Engineer: How does a minibinder hold a site where greasy side chains lie among charges of both signs and exposed loop backbone? The target is a DUF2935 family protein from Bacillota.

Target sequence: MDIQHDLSLRREIDFWVEIMKDHARFMRNGFDPTEEFLFNESDEFFRRFNFLTGQLELEHDGAGMLLPLQNLVLDFIDFKGRVAAGIRDCRILSILPAELVDHIRREALFFFGILARVKGGPRPSRRELNIPGEGTASTAPQVLIPRLQGEFREIAFDELFFWLQISFEHAGVLALYFRPGQEPYMRETLRWERRIRRLYNEVGRAFRASRSPKPFIPISIAIMKQWAVFLQRLFTDLVRCTIPGRQMNVWPRLIDHMIRENNYFIEILEILQRMRG

Starting binder: MSSEFKMSMASAALRFSFLFKKIPFYEKQLKKSKGDKKKYKENKNILKMLKKALAKAIIKLIEALKKFN

Analyst: Its two helices have to cover nonpolar surface while giving polar groups suitable partners. All structures and binding effects here come from computation, not laboratory measurement.

Engineer: Binder Glu4, in the first helix, forms a salt bridge with target Arg91. Does Glu4Val strengthen the hold?

Analyst: No, predicted binding gets far weaker. The candidate has no reliable placement, so the lost charge pair is only a likely cause.

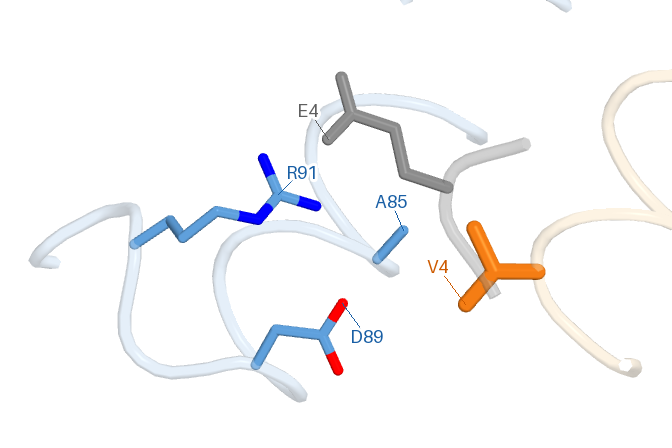
Glu4Val near target Ala85, Asp89 and Arg91, with the old side chain gray, the new one orange and target residues blue. Each close-up shows one of several predicted models, with close polar atoms joined by dashes; a bond that most other predictions lack is treated as absent in the text.

Engineer: Binder Arg15 hydrogen-bonds to target Asn71, lies against Leu74 and pairs with Asp75. Ala53, in the binder's second helix, grazes Asn71. What do Arg15Gly and Ala53Glu do together?

Analyst: They greatly impair predicted binding, leaving no trustworthy pose. Glycine removes arginine's side chain and may loosen the helix, though the glutamate could also hurt.

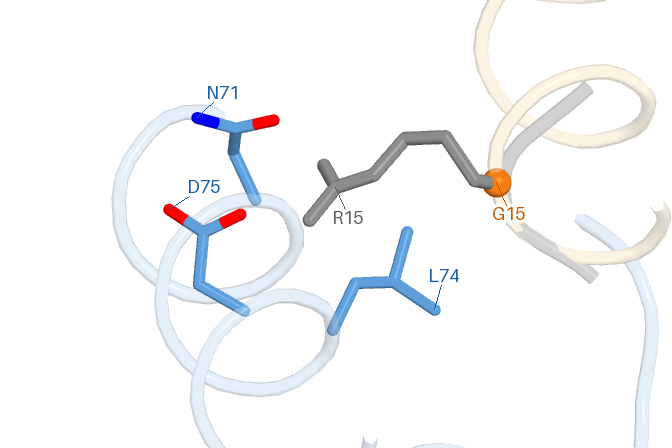
Arg15Gly, overlaid on the parent's pose, with target Asn71, Leu74 and Asp75.

Engineer: Arg15Ser replaces that same arginine, and Lys21Met a lysine resting on target Gly121. Is the pair affinity-enhancing or affinity-reducing?

Analyst: Expected to be strongly reducing, with the binder's position uncertain. Serine is probably too short to substitute for arginine and lacks its charge, but neither change is isolated.

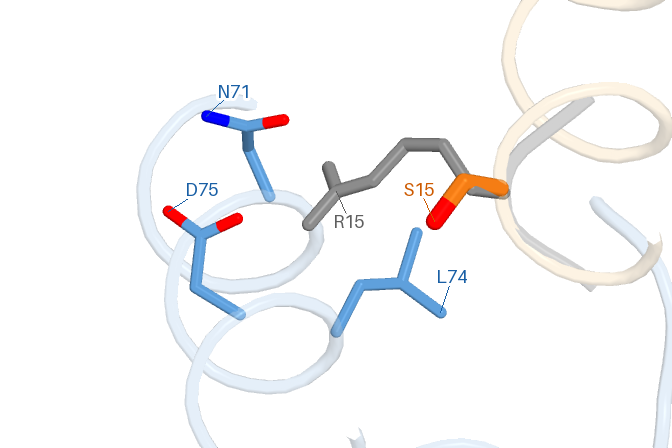
Arg15Ser, overlaid on the parent's pose, with target Asn71, Leu74 and Asp75.

Engineer: Binder Leu14 nestles against target Leu74, Phe112 and Pro122. Does Leu14Phe push affinity up or down?

Analyst: Far down, in the prediction, and no dependable complex emerges. Both residues are hydrophobic, so the rigid ring may simply not fit.

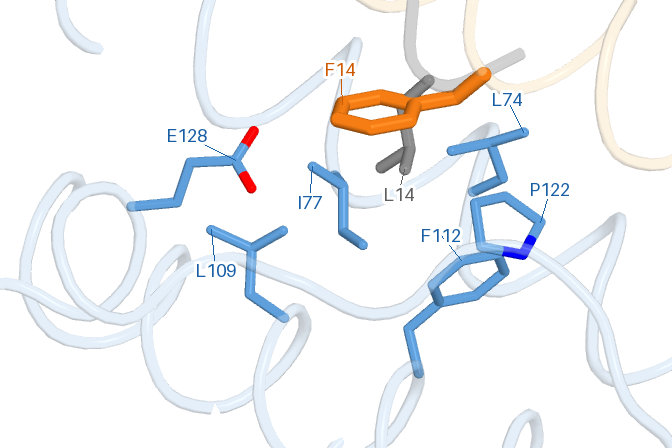
Leu14Phe among target Leu74, Ile77, Leu109, Phe112 and Pro122.

Engineer: Binder Ser3 skims target Ala85, Arg88 and Asp89, as binder Ala53 does target Asn71. Following Ser3Glu and Ala53Met, how does the candidate compare with the parent?

Analyst: It is predicted to bind better and becomes the parent. Glu3 contacts target Ala85 and forms a salt bridge with Arg88, while Met53 reaches target Asn71. Either the charge pair or the added packing could account for the gain.

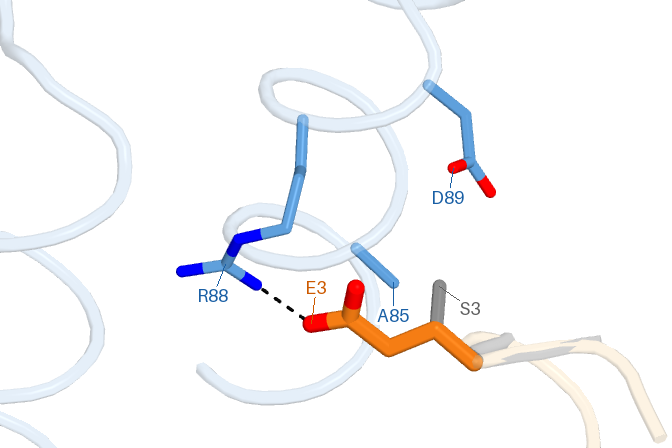
Ser3Glu beside target Ala85, Arg88 and Asp89.

Engineer: In the binder's second helix, Ile46 leans on target Leu67, and Ala64 has no lasting target contact. Do Ile46Thr and Ala64Ile strengthen binding?

Analyst: Yes, predicted binding is much stronger, and both carry forward. Thr46 only brushes target Leu67, and Ile64 finds no steady partner on the target, so the contacts don't explain it.

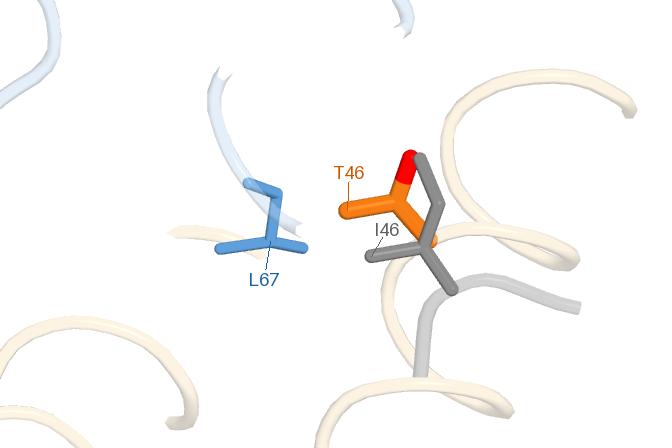
Ile46Thr beside target Leu67.

Engineer: Binder Phe18 touches target Leu67, Gln70, Leu74, Phe112 and Pro122 in the starting design, while binder Arg15 engages target Asn71, Leu74 and Asp75. Explain what Arg15Val with Phe18Leu does.

Analyst: It severely impairs modelled binding, and the pose is unresolved. Losing both the salt bridge and the broad ring plausibly undermines the interface's centre.

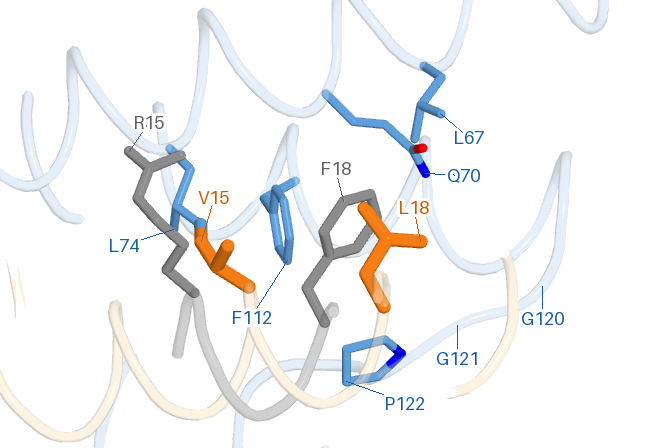
Phe18Leu and Arg15Val with target Leu67, Gln70, Leu74, Phe112 and Pro122.

Engineer: Glu4Tyr replaces the partner of target Arg91, and Lys56Arg a second-helix residue without steady target contact. Enhancing or reducing?

Analyst: Expected to be reducing. Tyr4 lies against target Arg82 and Arg91, while Arg56 gains no partner. Taken with the valine result, this suggests that packing cannot replace the negative charge at position 4.

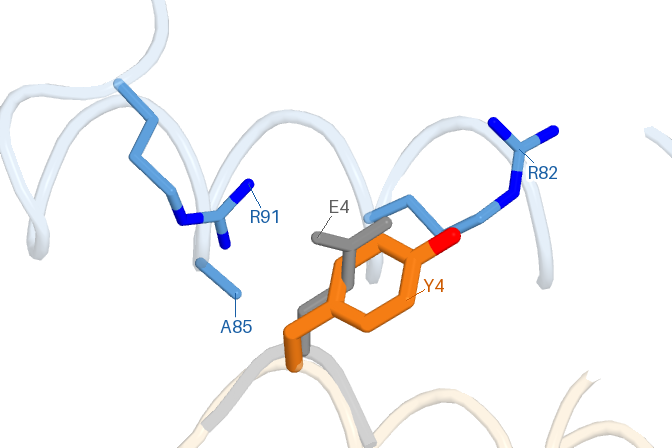
Glu4Tyr near target Arg82, Ala85 and Arg91.

Engineer: Binder Lys22 touches target Leu67 and hydrogen-bonds to the backbone of target Lys119. In your opinion, does Lys22Gln move affinity up or down?

Analyst: Up, as computed, making this the parent. Gln22 merely grazes target Gly121, and binder Leu14 loses contact with target Pro122, so the contacts offer no clear reason.

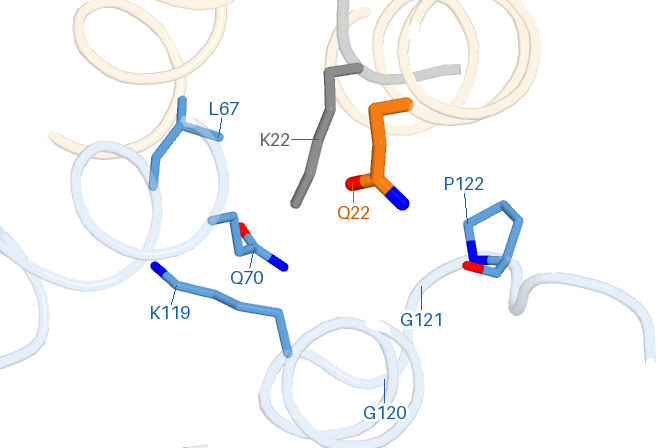
Lys22Gln with target Leu67, Gln70, Lys119 and Gly121.

Engineer: Binder Met7 rests on target Gly81 and Arg105, and binder Lys21 now just reaches target Pro122. How does the candidate with Met7Glu and Lys21Arg compare?

Analyst: It is predicted to bind far worse than the parent. Glu7 keeps target Gly81 but loses Arg105. Arg21 gains packing with target Pro122, a hydrogen bond to the Arg123 backbone and a salt bridge with Glu128. The cost of putting a charge where methionine packed probably outweighs those gains.

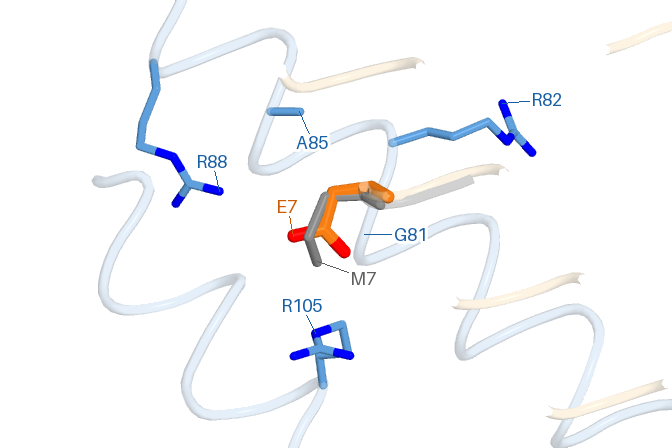
Met7Glu near target Gly81, Arg82, Ala85 and Arg105.

Engineer: Binder Phe18 currently covers target Leu67, Gln70, Leu74 and Phe112, and binder Lys21 still skims target Pro122. Do Phe18Asp and Lys21Phe tighten the hold?

Analyst: No, modelled binding gets much weaker. Asp18 hydrogen-bonds to target Gln70 and touches Phe112 but loses both leucines, while Phe21 meets target Pro122. A small charged residue likely suits this greasy patch poorly.

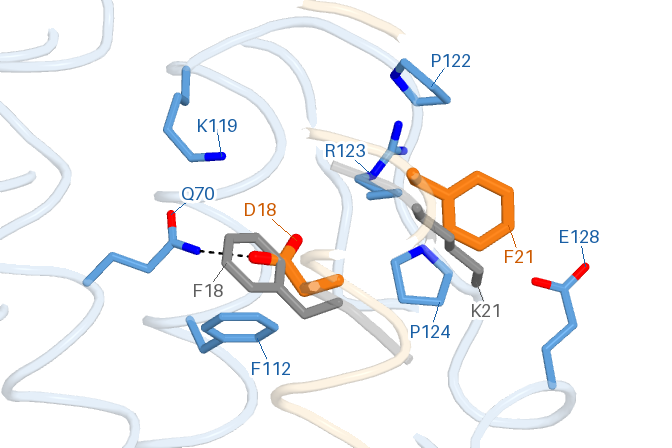
Phe18Asp and Lys21Phe with target Gln70, Phe112 and Pro122.

Engineer: Binder Glu3 engages target Ala85 and Arg88, and binder Met53 spans target Leu67 and Asn71. What does reverting them, with Glu3Ser and Met53Ala, do?

Analyst: It sharply impairs predicted binding. Ser3 hydrogen-bonds to target Asp89, but the salt bridge goes and Ala53 loses hold of the target. That supports the pair's value without separating their shares.

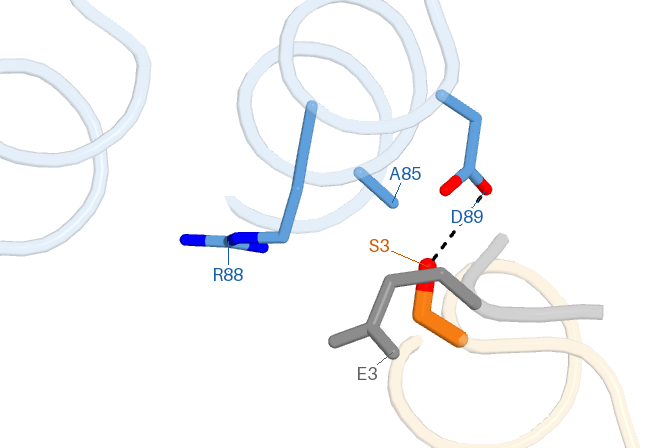
Glu3Ser beside target Ala85, Arg88 and Asp89.

Engineer: Glu3Gln alters the partner of target Arg88, and Phe18Asn the ring covering target Leu67, Gln70, Leu74 and Phe112. Should that enhance or reduce affinity?

Analyst: A large reduction is expected. Gln3 has only glancing contact with target Ala85, Asp89 and Glu134, and Asn18 retains just target Phe112. Neutral amides apparently replace neither the charge nor the ring, though either loss could dominate.

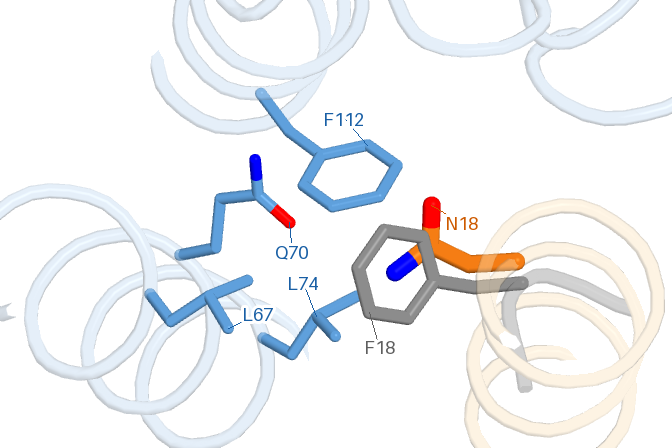
Phe18Asn with target Leu67, Gln70, Leu74 and Phe112.

Engineer: Binder Lys56 has no persistent target contact. Does Lys56Glu push affinity up or down?

Analyst: Neither direction, it seems from the prediction, so the parent stays. Glu56 is equally unengaged, which may be why reversing the charge is tolerated.

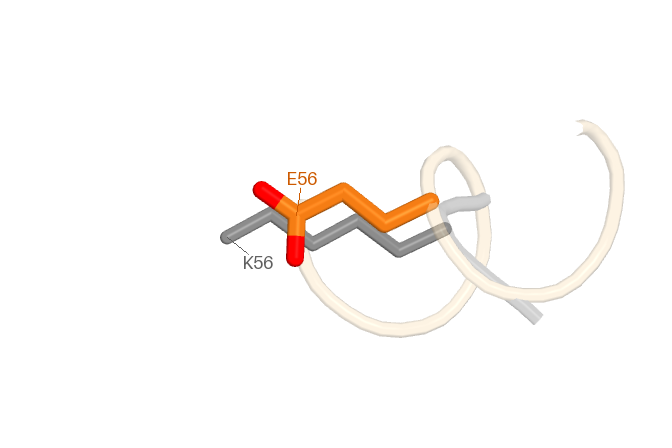
Lys56Glu, with no target residue close enough to draw.

Engineer: Binder Ser17 initially touches target Pro122 but has no steady contact in this parent. Following Ser17Arg, how does binding compare?

Analyst: It is predicted to be better, and the change is kept. Arg17 hydrogen-bonds to the backbone of target Arg123 and pairs with Glu128. Its length and charge probably let it engage partners beyond serine's reach.

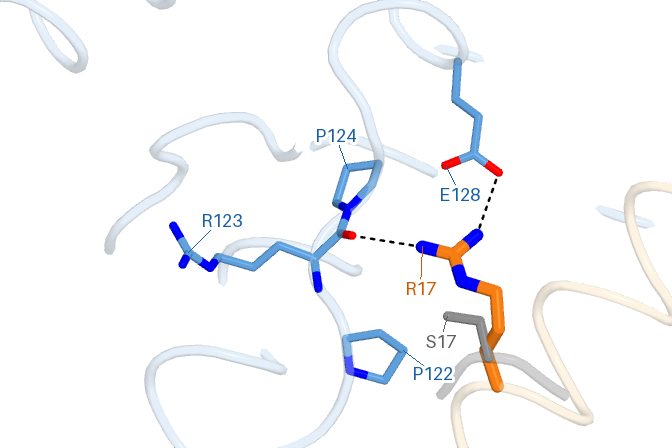
Ser17Arg with target Pro122, Arg123, Pro124 and Glu128.

Engineer: Which candidate is best overall?

Analyst: That one, predicted to bind far better than the start. It carries Ser3Glu, Ser17Arg, Lys22Gln, Ile46Thr, Ala53Met and Ala64Ile.

Its sequence: MSEEFKMSMASAALRFRFLFKQIPFYEKQLKKSKGDKKKYKENKNTLKMLKKMLAKAIIKLIEILKKFN

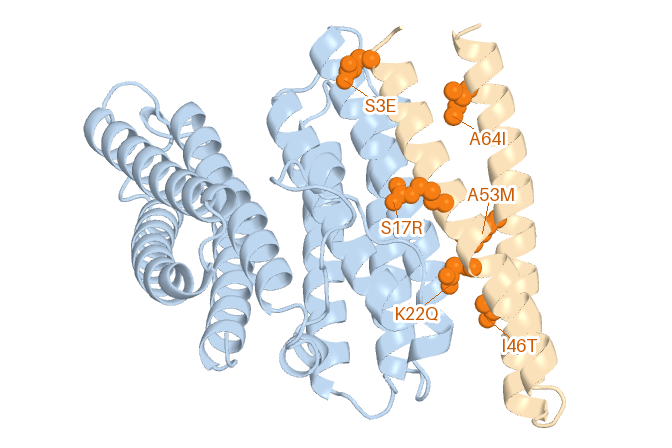
The final complex, with the target pale blue, the binder pale orange and side chains that differ from the start as orange spheres.

Engineer: What does this target want from a binder?

Analyst: The predictions favor a hydrophobic strip on the first helix: Met7 against target Gly81 and Arg105, and Leu14 and Phe18 against target Leu74 and Phe112. From the second helix, Met49, Leu50 and Met53 cover target Leu67.

Around that core, they favor complementary charges. Binder Glu3 and Glu4 meet target Arg88 and Arg91, while binder Arg15, Arg17 and Lys60 meet target Asp75, Glu128 and Asp78, respectively. Binder Gln22 and the Thr46 and Ile64 pair are also favored, for less evident reasons.

They argue against a bulky ring at binder position 14 and against losing the acid at 4. On the less certain evidence of combined changes, they also disfavor an acid at 7, a smaller or polar residue at 18, and giving up the arginine at 15.